Q: An arginine sits on one of this target's strands, beside a hydrophobic patch. What does such a site want from a binder? The target is the arsenic resistance N-acetyltransferase ArsN2 from Lysobacter, possibly just one domain of it, and the binder is a 64-residue minibinder.

Target sequence: MRLVSPVLIEQETLAFLAGSGLPVADLGANSTVRLFAARRGNVIDGVVGLELDGPHVLLRSLAVSAELRGSGLGVALVGFAERAAAESGAVGLYLLTTTAADFFRRLDFVDLDRTQAPPAIAATQEFASLCPASSAFLYKRLGP

Starting binder: MKSFAELLKSLMAPLSDEDYKEVKKDTKRQIKRSPGNNKQERKEIKETIKAFKEVDEEREKKKQ

In silico complex, binder last:
């Protein structure tokens, strides 16, 4: 298992996410977002984020450096995110994606109608404004 | 529901001593680079320091 550890919302991490084409505008102001990274020394290889606000957790900010795509790091980061969300007491893990829906479906996430989003998920910046309406909305049940 | 500090503690507890040392080293470097200019950044730093302090204490108890 790749070592994944907490990372601060700071300039290098934000640059990695922005360079991967992901929204970063709300991260510095959002007290519920926590970021985790796989690193090699000072080099960020991948990032995953969680909005930890109650039993329904949003997965966001998943990115893997271009040189490591297809290496299994994305799967490892999602596995970490699932474990972290479950350890926090979450019962469900949610995400929005425009380009990676099939990747998440292979990891047993299922499509969910946006009208079924829990209130805490519907209130996030990702859901309300940052992601296009055309994004897939996916869900995975956690825990027993 | 766990606080973020409690969550970090549970995520770091199973790490080998070597992996934990590497995570601490990286985290200290990030904190030194952070200017602490806004409230959310300072809060994140406080929560992170708290979590590592608690994990350090628990790992020391296991050695005894």
């Amino acid at each position: 298992m790749r070592l994944v550890s907490p990372v601060l919302i700071e300039q290098e991490t934000l640059a990695f996410l922005a360079g991967s084409g992901l929204p970063v505008a709300d991260l510095g102001a959002n007290s519920t977002v926590r970021l985790f990274a796989a690193r090699r020394g000072n080099v960020i290889d991948g990032v995953v984020g969680l909005e930890l606000d109650g039993p329904h957790v949003l997965l966001r900010s998943l990115a893997v450096s271009a040189e490591l795509r297809g290496s299994g790091l994305g799967v490892a980061l999602v596995g970490f995110a699932e474990r972290a969300a479950a350890e926090s007491g979450a019962v469900g893990l949610y995400l929005l994606t425009t380009t990676a829906a099939d990747f998440f479906r292979r990891l047993d996430f299922v499509d969910l109608d946006r009208t079924q989003a829990p209130p805490a998920i519907a209130a996030t910046q990702e859901f309300a404004s940052l992601c296009p309406a055309s994004s897939a909305f996916l869900y995975k049940r956690l825990g027993p | 529901m766990k606080s973020f500090a409690e969550l970090l503690k549970s995520l770091m507890a199973p790490l080998s001593d070597e992996d934990y040392k590497e995570v601490k080293k990286d985290t200290k470097r990030q904190i030194k680079r952070s200017p602490g200019n806004n409230k959310q950044e300072r809060k994140e730093i406080k929560e992170t320091i708290k979590a590592f302090k608690e994990v350090d204490e628990e790992r020391e108890k296991k050695k005894q």

A: Each design is compared with the incumbent, the best binder so far, and is made by mutating it. All structures and binding outcomes here are computational estimates, and none has been measured.

Q: Binder Val23, in helix 2, rests against target Leu3 and Ser5. Should I worry about mutating Val23 to Ser?

A: Yes, binding is predicted to worsen greatly. No reliable pose emerges, so the new contacts are unknown. Serine is probably too small and polar to cover the target's leucine. Valine stays.

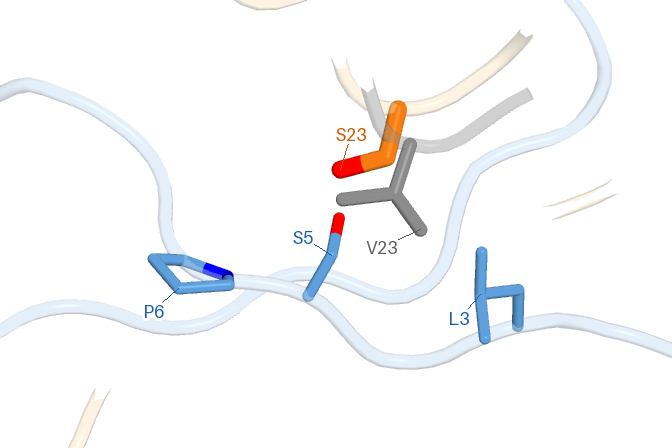
Binder Val23 to Ser, with the old side chain gray, the new one orange, and target Leu3, Ser5 and Pro6 blue. The close-ups each come from a single predicted structure, whose polar contacts are dashed; some don't hold up in repeat predictions, and the text doesn't count them.

Q: Binder Glu47, in helix 3, forms a salt bridge with that strand arginine, target Arg34. Is the binder worse after Glu47 to Arg?

A: Yes, it is predicted to bind far worse, and the mutation is dropped. The new arginine finds no steady partner. The likely cost is replacing an attraction to target Arg34 with a charge that repels it.

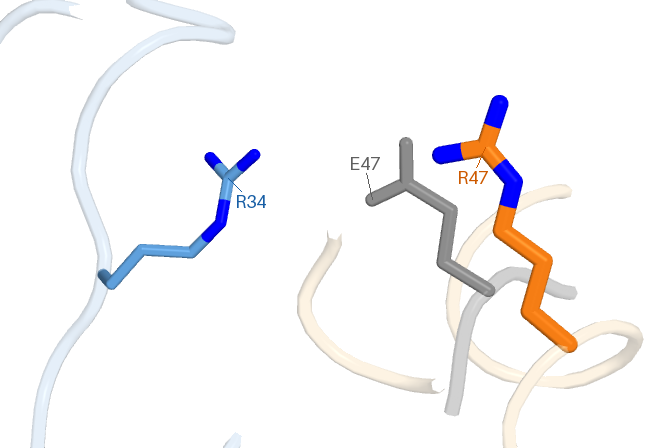
Binder Glu47 to Arg, shown with target Arg34.

Q: Binder Leu7, in helix 1, lies against Ala84, Glu87 and Ser88 on a target helix. How would you categorise Leu7 to Asp?

A: As strongly affinity-reducing in the prediction, so leucine remains. The binder cannot be placed with confidence. Presumably a short, charged side chain loses the nonpolar packing and is repelled by target Glu87.

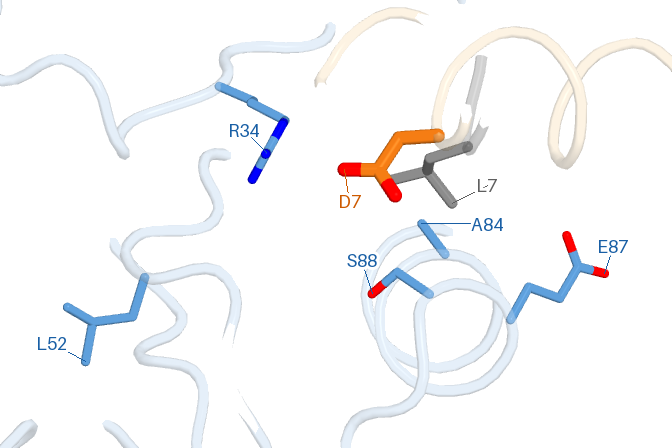
Binder Leu7 to Asp, with target Ala84, Glu87 and Ser88.

Q: Binder Gln40, in helix 3, touches target Gly28, Ala29 and Ser31. Does Gln40 to Asn give a better, worse or equivalent binder?

A: A better binder, as modelled, and the new incumbent. Asparagine hydrogen-bonds to the backbone of target Gly28 and Ala29. Being one carbon shorter seems to put its amide at a suitable distance for those bonds.

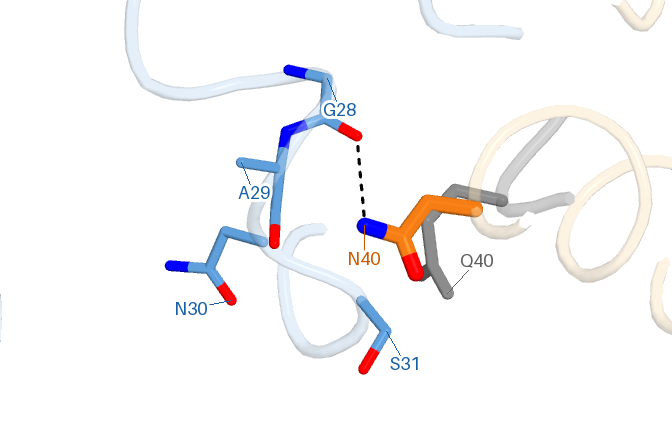
Binder Gln40 to Asn, beside target Gly28, Ala29, Asn30 and Ser31.

Q: Binder Lys2, in the opening loop, makes a salt bridge with target Glu87 and hydrogen bonds to the backbone of target Glu87 and Ser88. Is Lys2 to Gln neutral for binding?

A: No, it is predicted to be very detrimental, so lysine is kept. Glutamine only grazes those two residues. Without the positive charge, the loop probably loses its anchor.

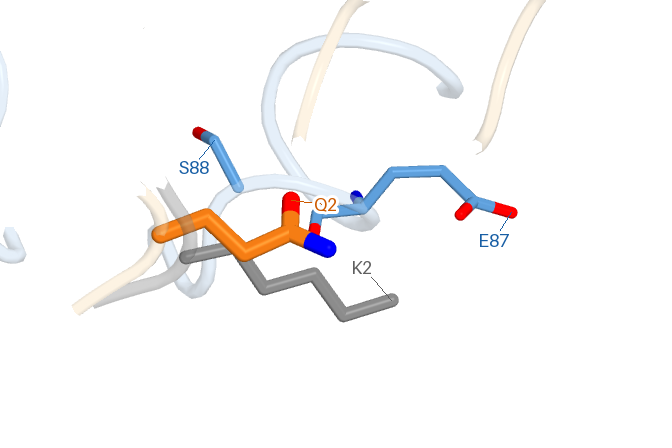
Binder Lys2 to Gln, with target Glu87 and Ser88.

Q: One design combines binder Leu7 to Val, Leu15 to Met and Ile31 to Leu. Beforehand, these respectively lie on the target helix, touch target Leu3 and brush target Leu8. What is the expected outcome?

A: Likely comparable to the incumbent, so none is carried forward. The valine retains target Ala84, Glu87 and Ser88, the methionine scarcely reaches target Leu3 and Val4, and the new leucine settles against target Leu8. Gains and losses may cancel, but the individual effects cannot be separated.

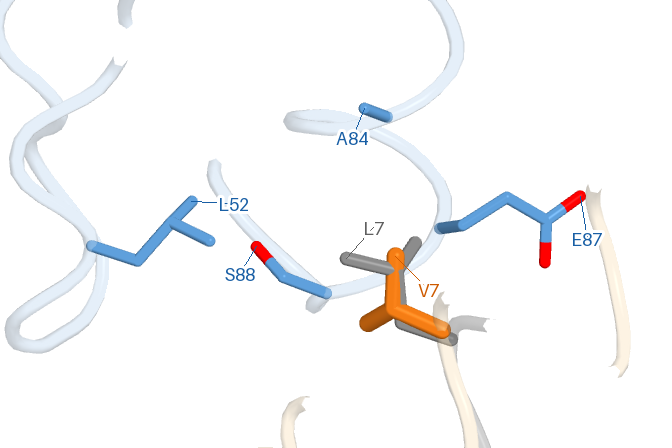
Binder Leu7 to Val, with target Leu52, Ala84, Glu87 and Ser88.

Q: Binder Arg29, in helix 2, forms a salt bridge with target Glu12 and a hydrogen bond with target Asn42, while lying near the like charge of target Arg39. Is Arg29 to Trp cause for concern?

A: Yes, predicted binding falls sharply, and the incumbent stands. Tryptophan leans on target Asn42 but makes neither bond. Its bulky ring apparently offers little in return among these polar residues.

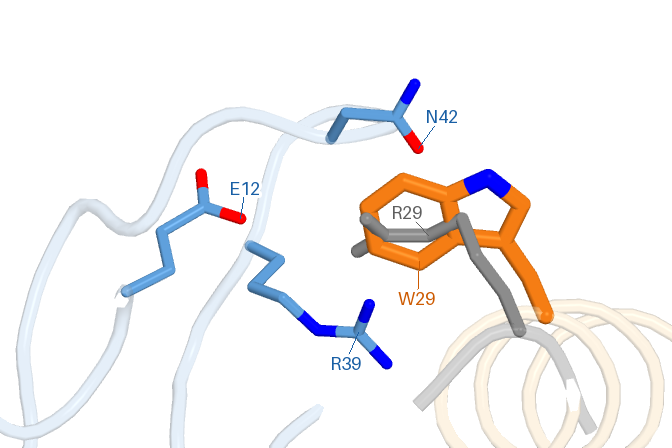
Binder Arg29 to Trp, with target Glu12, Arg39 and Asn42.

Q: Binder Glu44, in helix 3, contacts target Leu8 and Ile9 and hydrogen-bonds to the latter's backbone. Does Glu44 to Tyr make a worse binder than the incumbent?

A: Yes, it is computed to bind worse and is set aside. Tyrosine hydrogen-bonds to the backbone of target Val7 and Leu35 and touches target Val7, Leu8 and Arg34. Those contacts alone don't explain the decline, though the ring may shift the binder, since binder Phe4, Ser10 and Leu15 lose contacts.

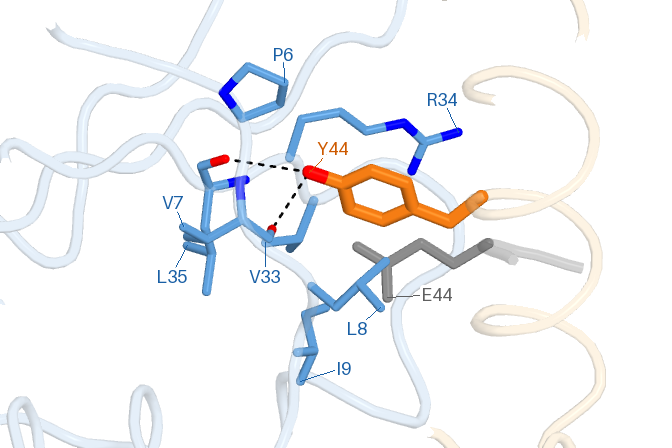
Binder Glu44 to Tyr, with target Val7, Leu8, Ile9, Arg34 and Leu35.

Q: Binder Asn38, in a loop, just skims target Gly28. Is Asn38 to Gln expected to enhance affinity, reduce it or leave it alone?

A: It is predicted to reduce it, so asparagine stays. Glutamine skims the same glycine, while binder Thr48 loses touch with target Leu8. The local contacts give no clear reason.

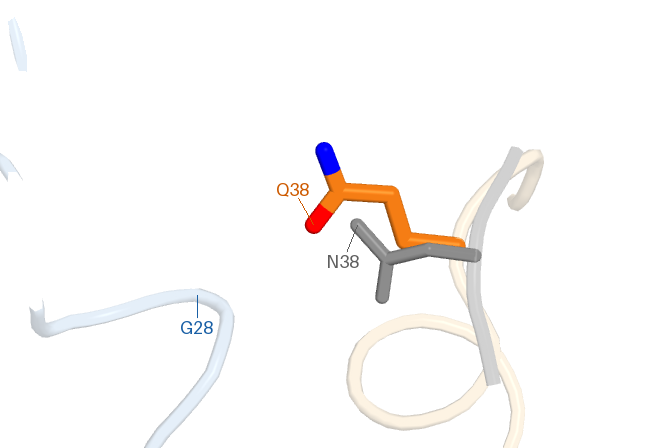
Binder Asn38 to Gln, beside target Gly28.

Q: Back to binder Arg29, bonded to target Glu12 and Asn42 and close to target Arg39. How do you evaluate Arg29 to Asp?

A: As a better binder by prediction, and it becomes the incumbent. Aspartate hardly reaches target Asn42, while binder Glu22 gains contact with target Leu3. Tryptophan also removes the positive charge, so that alone is not enough. A small, negative residue may suit the neighbourhood of target Arg39.

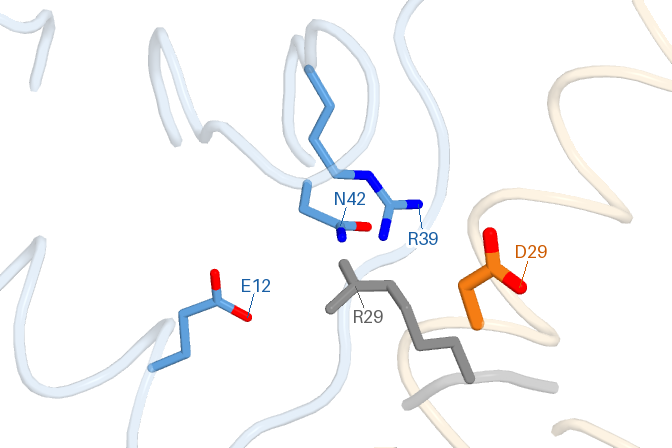
Binder Arg29 to Asp, with target Glu12, Arg39 and Asn42.

Q: Binder Phe4 lies against target Pro6 and Arg34, binder Met12 has no steady contact, and binder Thr27 grazes target Pro6 and Arg39. Are Phe4 to Tyr, Met12 to Phe and Thr27 to Val together neutral?

A: No, the combination is predicted to be beneficial, and all three are carried forward. The tyrosine rests on target Arg34 and Leu52, while the new phenylalanine and valine both meet target Pro6. Nonpolar cover for the proline ring plausibly helps, but this design cannot assign credit to any one mutation.

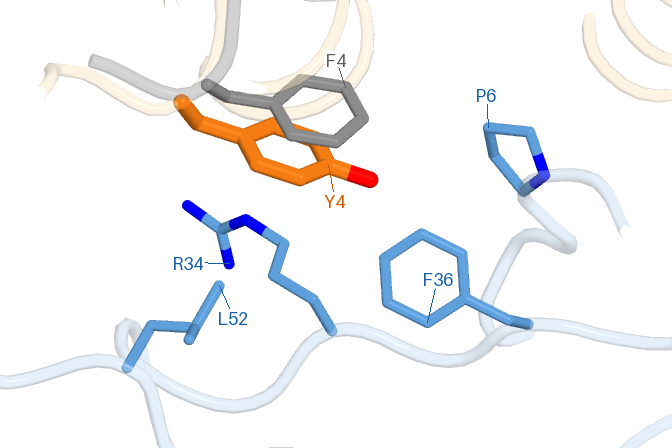
Binder Phe4 to Tyr, with target Pro6, Arg34, Phe36 and Leu52.

Q: Binder Arg33, in helix 2, forms a salt bridge with target Glu10 and sits near target Arg39. What should I expect from Arg33 to Glu?

A: Binding is expected to be severely impaired, so arginine is retained. Glutamate holds no steady contact. It probably faces repulsion from target Glu10 and Glu12, outweighing any relief near the target's arginine.

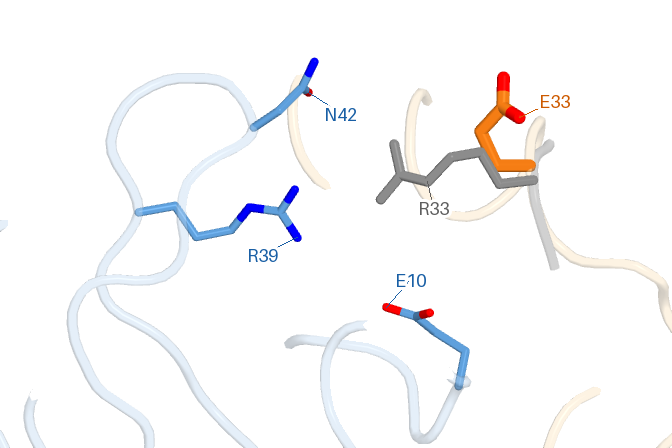
Binder Arg33 to Glu, with target Glu10, Arg39 and Asn42.

Q: Binder Leu7 still covers target Ala84, Glu87 and Ser88. Need I worry about Leu7 to Gln?

A: Yes, modelled binding is far worse, and leucine stays. Glutamine keeps only target Ser88, and binder Lys2 loses its backbone hydrogen bond to that serine. Since uncharged glutamine suffers as well as aspartate, the position seems to need a nonpolar side chain.

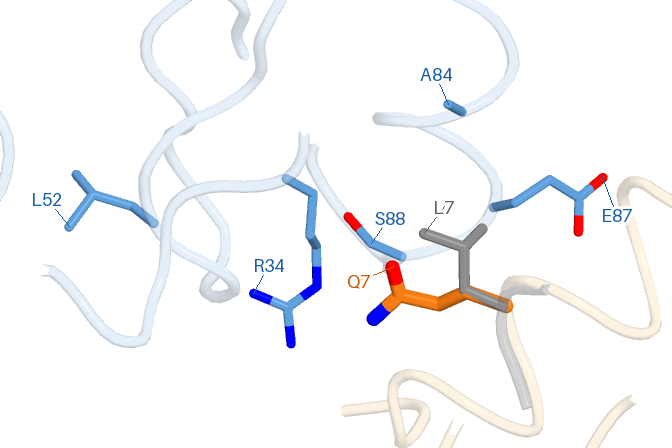
Binder Leu7 to Gln, with target Ala84, Glu87 and Ser88.

Q: Binder Tyr4, in helix 1, sits on target Arg34 and Leu52. Is the binder worse after Tyr4 to His?

A: Yes, much worse in the prediction, so the incumbent holds. Histidine keeps target Arg34 but loses target Leu52. Its smaller ring may be unable to span both.

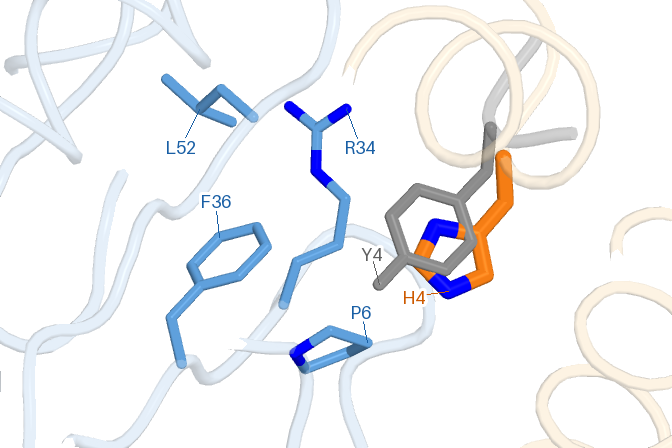
Binder Tyr4 to His, with target Pro6, Arg34, Phe36 and Leu52.

Q: In this incumbent, binder Lys2 still has its salt bridge and hydrogen bonds at target Glu87 and Ser88. Which category does Lys2 to Gln fall into now?

A: Strongly affinity-reducing again, as computed, and it is discarded. Glutamine merely rests against target Ser88. The same result in two backgrounds supports a role for the charge pair.

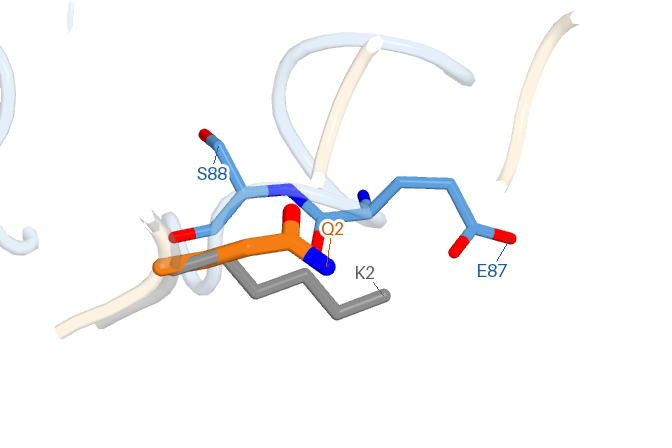
Binder Lys2 to Gln, beside target Glu87 and Ser88.

Q: Binder Ser34, in the loop after helix 2, lightly brushes target Leu8, Ile9 and Glu10. Is Ser34 to Leu better, worse or equivalent?

A: Far worse, by prediction, so serine remains. Leucine presses against target Leu8 and Glu10, but binder Val27 and Gln30 lose interactions with target Pro6, and binder Ile45 leaves target Leu8. The added bulk may push its neighbours out of position.

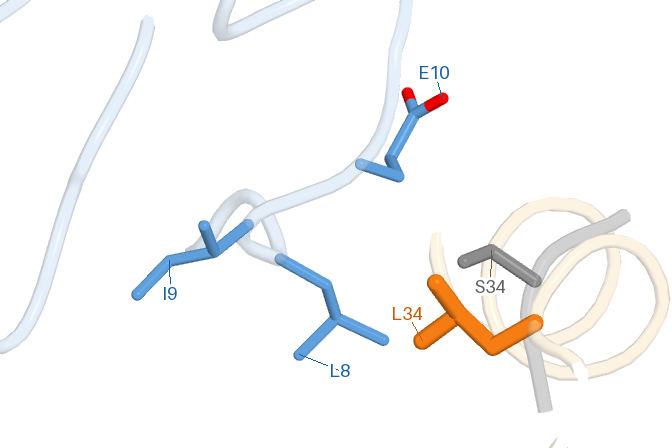
Binder Ser34 to Leu, with target Leu8, Ile9 and Glu10.

Q: Binder Tyr4 to Phe restores the starting residue where tyrosine touches target Arg34 and Leu52. Is that a neutral mutation?

A: No, it is predicted to be highly detrimental, and tyrosine is kept. Like histidine, phenylalanine holds target Arg34 without target Leu52, and binder Lys2 loses its backbone bond to target Ser88. This isolates the hydroxyl as important in this background, perhaps for its reach, since no hydrogen bond from it to the target appears.

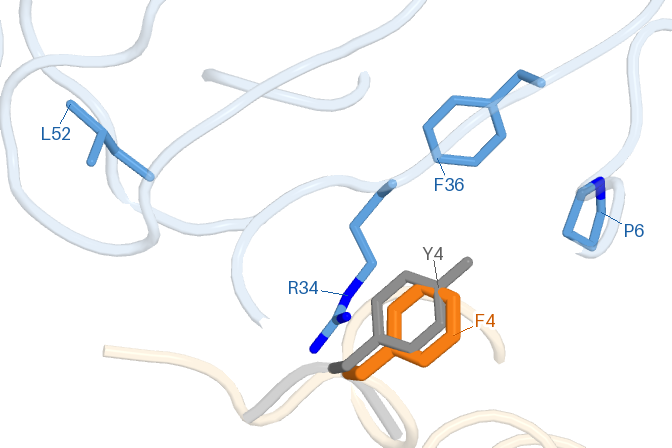
Binder Tyr4 to Phe, with target Pro6, Arg34, Phe36 and Leu52.

Q: Binder Thr48, in helix 3, has no steady target contact in the incumbent. What is the expected outcome of Thr48 to Ile?

A: Predicted binding improves, and the mutation is kept. Isoleucine only brushes target Leu8. Elsewhere, binder Ser34 gains a hydrogen bond to target Glu10, and binder Glu44 leaves target Leu8. A more hydrophobic neighbour may suit that leucine, although so faint a contact is a weak explanation.

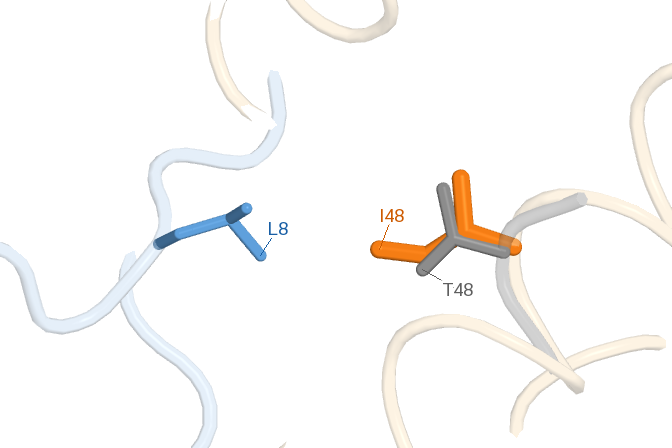
Binder Thr48 to Ile, beside target Leu8.

Q: Which design is best overall?

A: That last one, carrying Phe4 to Tyr, Met12 to Phe, Thr27 to Val, Arg29 to Asp, Gln40 to Asn and Thr48 to Ile. It is predicted to bind far better than the start, and its interface is modelled with confidence.

Final binder: MKSYAELLKSLFAPLSDEDYKEVKKDVKDQIKRSPGNNKNERKEIKEIIKAFKEVDEEREKKKQ

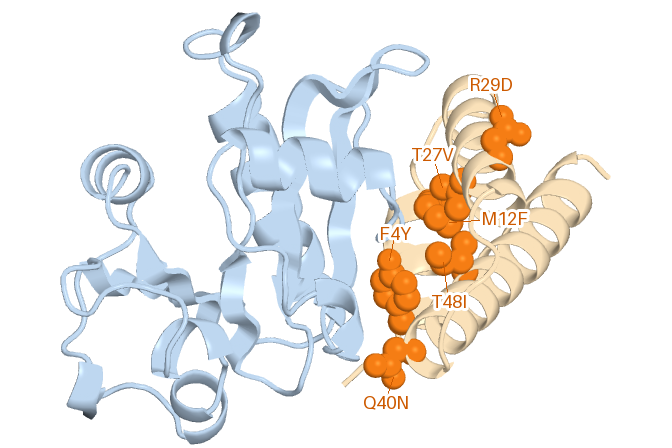
The final complex, with the target pale blue, the binder pale orange and side chains that differ from the start as orange spheres.

Q: So what does this target want from a binder?

A: Near the binder's N-terminus, the predictions favor Lys2 to pair with target Glu87, Tyr4 against target Arg34, and a nonpolar residue at position 7 on the target helix. Leucine serves there, and valine appears tolerated alongside two other mutations.

Along the target's N-terminal stretch, they favor hydrophobic cover: binder Val23 on target Leu3, binder Ile48 near target Leu8, and binder Phe12 and Val27 on target Pro6, although the separate worth of that pair is unknown.

For the binder's polar positions, they favor Arg33 facing target Glu10 and Glu12, a small acidic residue at 29, and the short amide of Asn40 against the target backbone.

They disfavor polar replacements at binder positions 7 and 23, losing the charge at 2, reversing it at 33 or 47, and smaller rings at 4. The larger side chains tried at 29, 34, 38 and 44 all lower predicted binding, even where they make new contacts of their own.